A glycine, exposing its backbone on the flank of a helix, is the most distinctive residue of this site on the RelE/StbE family addiction module toxin from Methylopila. The binder is an antibody Fv, with heavy (HC) and light (LC) chains each numbered sequentially. All structures and binding effects described here are predicted by computation, and none is measured.

Target sequence: MIVRYTARARDHLRAIGDHIGQDDPIAAGRVLDRIGQAVSRLEAFPLSGRRGRRRGSYELLVPRLPYIVVYRMREDYVDILGVFHAARHPSTRTKP

Starting design: VH: EVQLVQSGAEVKKPGSSVKVSCKASGYIFIFFDIHWVRQAPGQGLEWIGYIVINSKRKKYAQKFQGRVTLTSDKSTSTAYMELSSLRSEDTAVYYCARDTHDDYGFDVWGQGTTVTVSS VL: DIQMTQSPSSLSASVGDRVTITCRASEHKKSSLSWYQQKPGKVPKLLIYNNKNLGEGVPSRFSGSGSGTDFTLTISSLQPEDVATYYCQHGNNNLYTFGQGTRLEIK

That glycine is target G36. The site also includes helical R10, L13, L32, D33 and E43, and strand residues I2, R4, Y5 and Y77. Each mutant is made from the best design so far, the incumbent, and compared with it.

HC D33L is disfavored by the calculation. The CDR-H1 aspartate has no persistent contact with the target, yet the leucine mutant cannot be placed reliably. The contacts do not explain this, though the carboxylate may help shape the binder's own loops.

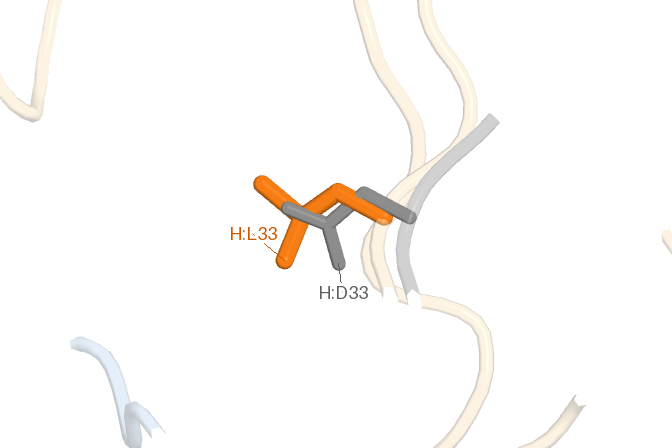
HC D33L, with no target residue near enough to draw; close-ups show the old side chain in gray, the new in orange and target residues in blue. These views use one predicted model apiece and draw its polar contacts as dashes; some don't hold up in repeat predictions, and the text doesn't count them.

HC F31Q+D102H scores far below the incumbent. HC F31 lies against target Y5, L13, L32 and G36, while HC D102 in CDR-H3 meets target T6. The mutant's placement is uncertain. A polar amide probably suits that hydrophobic patch poorly, but the two edits are not tested separately.

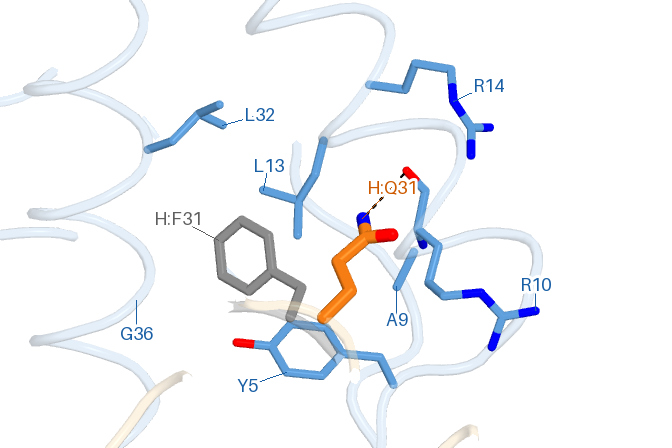
HC F31Q amid target Y5, L13, L32 and G36.

HC S55R+H101W is a much poorer predicted binder. The CDR-H2 serine hydrogen-bonds to target E43, and the CDR-H3 histidine rests against target R4. Arginine could in principle pair with the glutamate, but no dependable complex emerges. Either enlarged side chain might crowd the interface.

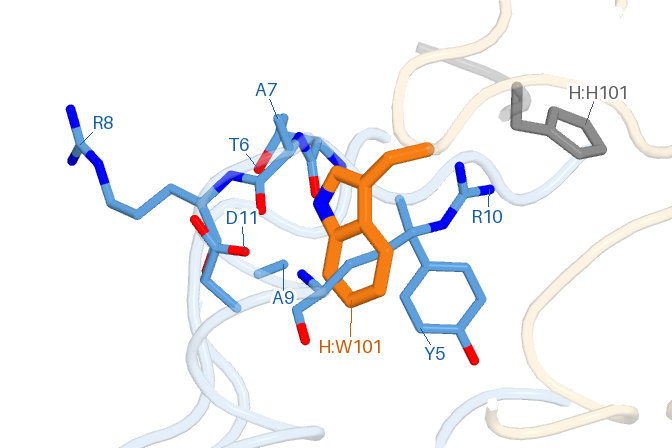
HC H101W, overlaid on the earlier design's pose, near target Y5 through D11.

With HC I28W+I30F, the design scores below the incumbent. In CDR-H1, I28 contacts target L13 and L32, and I30 grazes target L32 and D33. The aromatic pair leaves the binding mode unresolved, suggesting that this helical surface has little room for extra bulk.

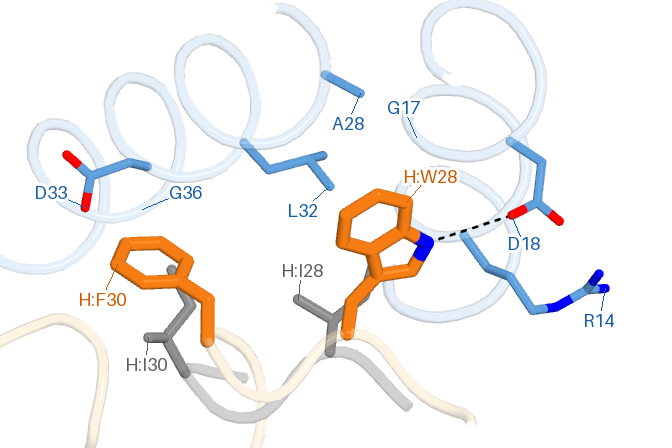
HC I28W+I30F near target R14, L32, D33 and G36.

LC N93Y scores about level with the incumbent. The CDR-L3 asparagine only brushes target I2 and R4, whereas tyrosine lies against I2, R4 and Y77 and hydrogen-bonds to R4. HC N54 also gains a hydrogen bond to target Y5. The richer contacts bring no clear predicted advantage, and the starting design stays in place.

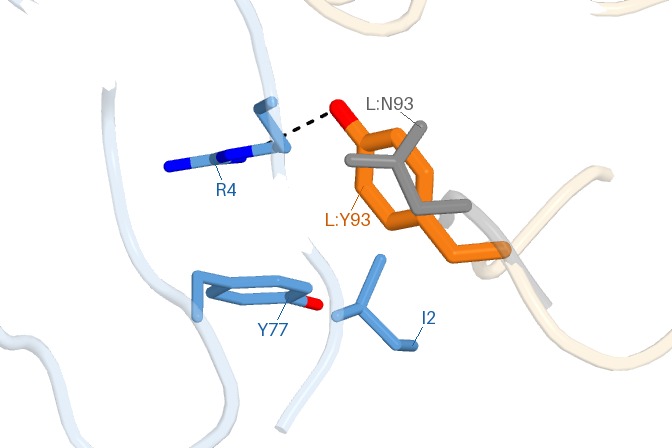
LC N93Y beside target I2, R4 and Y77.

The calculation strongly disfavors HC F31W + LC N93F. No trustworthy pose replaces the contacts of HC F31 with the hydrophobic patch or the light touch of LC N93 on the strands. Since the similar tyrosine is tolerated at LC 93, suspicion falls on the larger indole at HC 31, although this remains an inference.

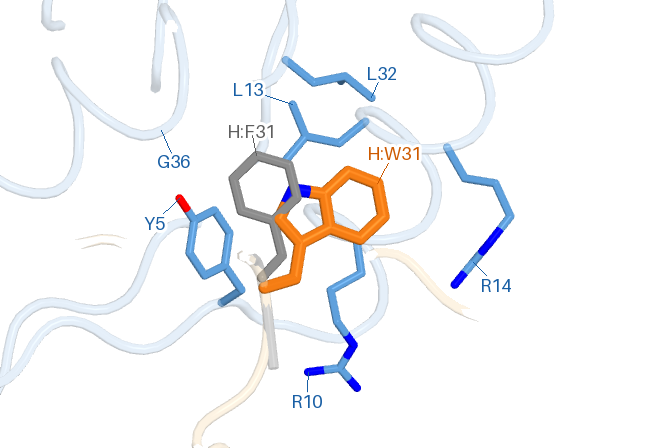
HC F31W among target Y5, L13, L32 and G36.

HC V52N + LC N93Y is a better predicted binder and becomes the incumbent. The tyrosine again covers target I2, R4 and Y77, while HC S55 loses its hydrogen bond to target E43. Because LC N93Y alone is neutral, the gain appears to need HC V52N, by itself or in combination. Neither valine nor asparagine at this CDR-H2 position holds a lasting target contact, so the effect may be indirect.

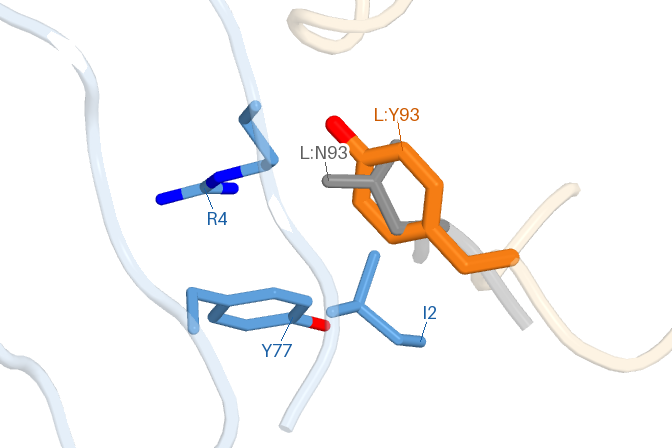
LC N93Y, here paired with HC V52N, next to target I2, R4 and Y77.

HC H101I is a poorer predicted binder. In the incumbent, the histidine lies against target R4 and hydrogen-bonds to the backbone of target V3. Isoleucine keeps the R4 contact, but its hydrocarbon side chain cannot supply the bond. Elsewhere, HC I28 reaches target R14, and HC D102 contacts target T6 and bonds to the A7 backbone. These gains apparently fail to offset the loss of a polar partner for the strand.

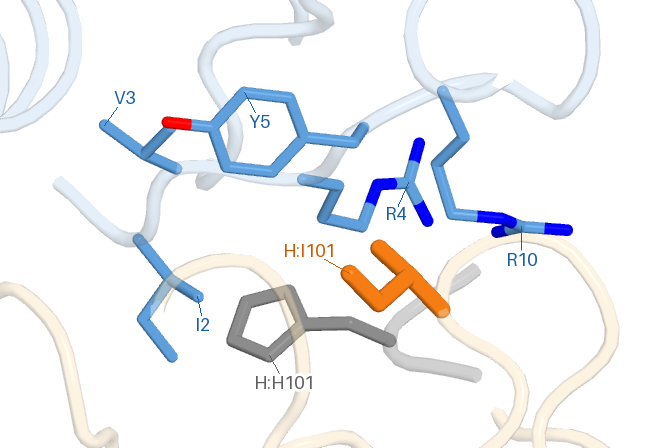
HC H101I near target V3, R4 and Y5.

HC F31L + LC N92W falls far below the incumbent in the calculation. The edits remove the ring from the patch around target Y5 and L13, and put a bulky indole where CDR-L3 just reaches target Y77. The resulting pose is unreliable. Leucine may cover the patch less well than phenylalanine, but either edit could be responsible.

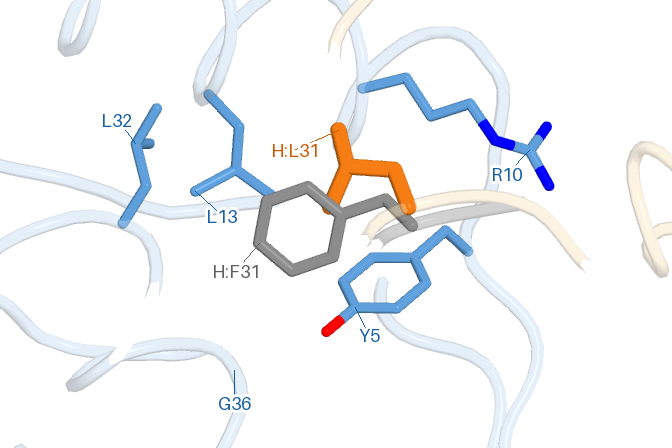
HC F31L facing target Y5, L13, L32 and G36.

HC N54Y is heavily disfavored by the calculation. The CDR-H2 asparagine sits against target G36 and hydrogen-bonds to its backbone; with tyrosine, the Fv finds no well-defined position. Glycine lets a partner come very close to the helix, and a rigid ring may not fit so tight an approach.

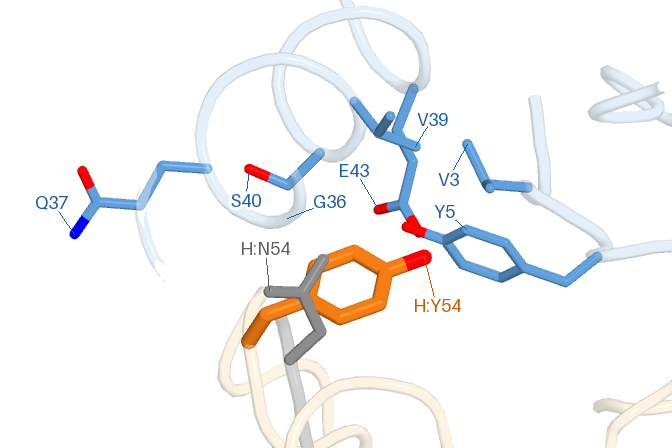
HC N54Y near target G36, Q37 and S40.

LC N92P yields a far poorer predicted binder, with no credible pose. The asparagine's marginal contact with target Y77 hardly accounts for so large an effect. Proline restricts the backbone and removes its amide hydrogen, so it may distort CDR-L3.

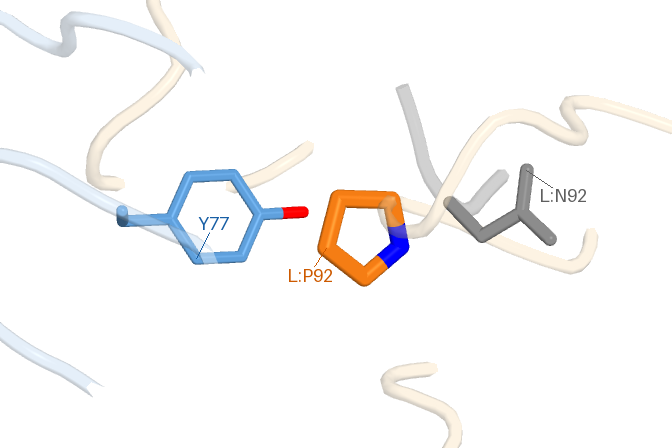
LC N92P beside target Y77.

HC S55V + LC Y93R also scores well below the incumbent, by a wide margin, and its contacts cannot be assigned. Valine removes a hydroxyl at the fringe of target E43. Arginine replaces the ring lying over target I2, R4 and Y77 and brings a positive charge toward R4. Repulsion is plausible, but the effects cannot be separated.

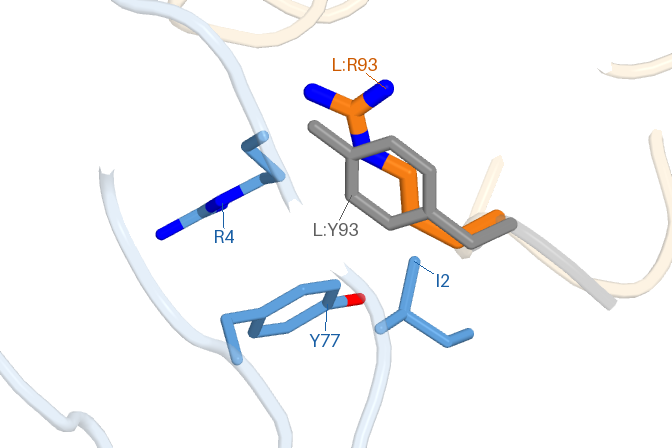
LC Y93R near target I2, R4 and Y77.

For HC N54H, the calculation is strongly unfavorable. Histidine can form hydrogen bonds, yet no convincing pose replaces the asparagine's hold on target G36. Together with the tyrosine result, this suggests that rings fit poorly here.

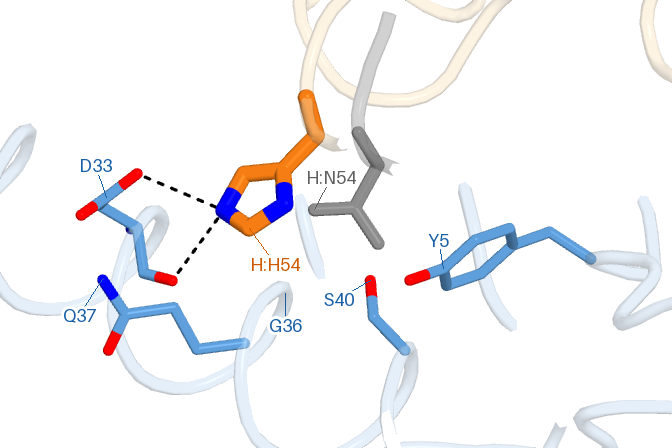
HC N54H near target D33, G36 and Q37.

HC F32Y is favored by the calculation and is carried forward. Both the old and new CDR-H1 rings lie against target R10, and HC I28 now reaches target R14. The added hydroxyl may suit the polar surroundings of an arginine while preserving the aromatic contact.

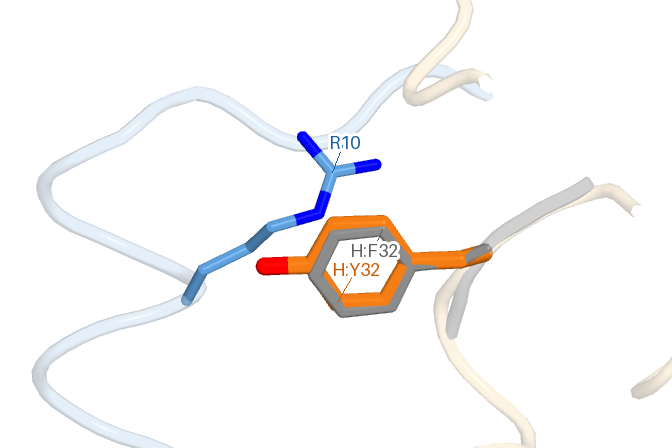
HC F32Y against target R10.

HC N54M + LC Y93H scores above the incumbent and replaces it. Methionine gives up the backbone hydrogen bond to target G36 but extends along D33, G36 and Q37, perhaps because a flexible, unbranched chain can follow the helix where rings cannot. The histidine contacts target I2 as well as R4 and Y77, whereas the incumbent's tyrosine by now meets only the latter pair. HC K74 gains a salt bridge to target D33 and the LC N92 backbone bonds to target Y77, while HC I28 loses target L13. Neither edit can be credited alone.

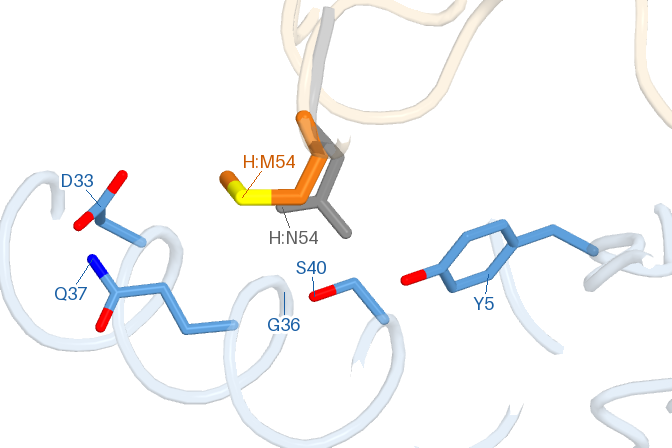
HC N54M alongside target D33, G36 and Q37.

This mutant is the best design overall, carrying HC F32Y+V52N+N54M and LC N93H relative to the start. It is a far better predicted binder than the starting design, and its interface is modelled with confidence.

Final design: VH: EVQLVQSGAEVKKPGSSVKVSCKASGYIFIFYDIHWVRQAPGQGLEWIGYINIMSKRKKYAQKFQGRVTLTSDKSTSTAYMELSSLRSEDTAVYYCARDTHDDYGFDVWGQGTTVTVSS VL: DIQMTQSPSSLSASVGDRVTITCRASEHKKSSLSWYQQKPGKVPKLLIYNNKNLGEGVPSRFSGSGSGTDFTLTISSLQPEDVATYYCQHGNHNLYTFGQGTRLEIK

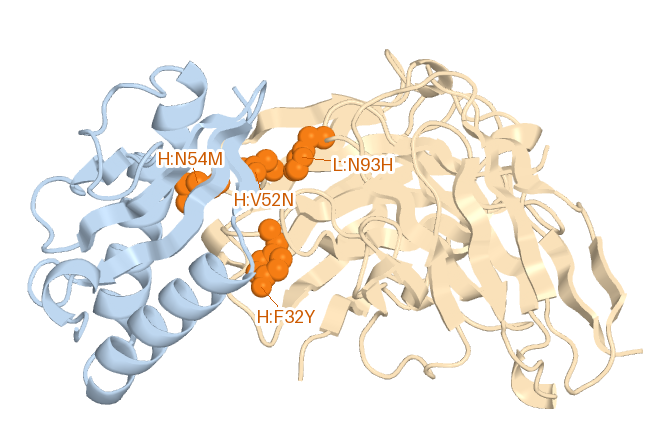
The final complex, with the target in pale blue, the binder in pale orange and side chains that differ from the start as orange spheres.

The predictions favor a hydrophobic CDR-H1 against target Y5, L13 and L32, with phenylalanine at HC 31 and isoleucines at HC 28 and 30. Target R10 suits tyrosine at HC 32, which in the final model both contacts and hydrogen-bonds to it, as does the HC T100 backbone through a hydrogen bond of its own. The best design pairs a flexible methionine at HC 54, over target G36, with a compact histidine ring at LC 93, over target I2, R4 and Y77. It also keeps asparagine at HC 52 and LC 92. Salt bridges join HC R57, HC K74 and LC K30 to target E43, D33 and E75, respectively.

The calculations argue against rings at HC 54, proline at LC 92, leucine at HC 33 and isoleucine at HC 101. Replacing HC F31 or S55, enlarging HC 28 and 30, and placing arginine at LC 93 also appear unfavorable, although that evidence comes only from paired edits.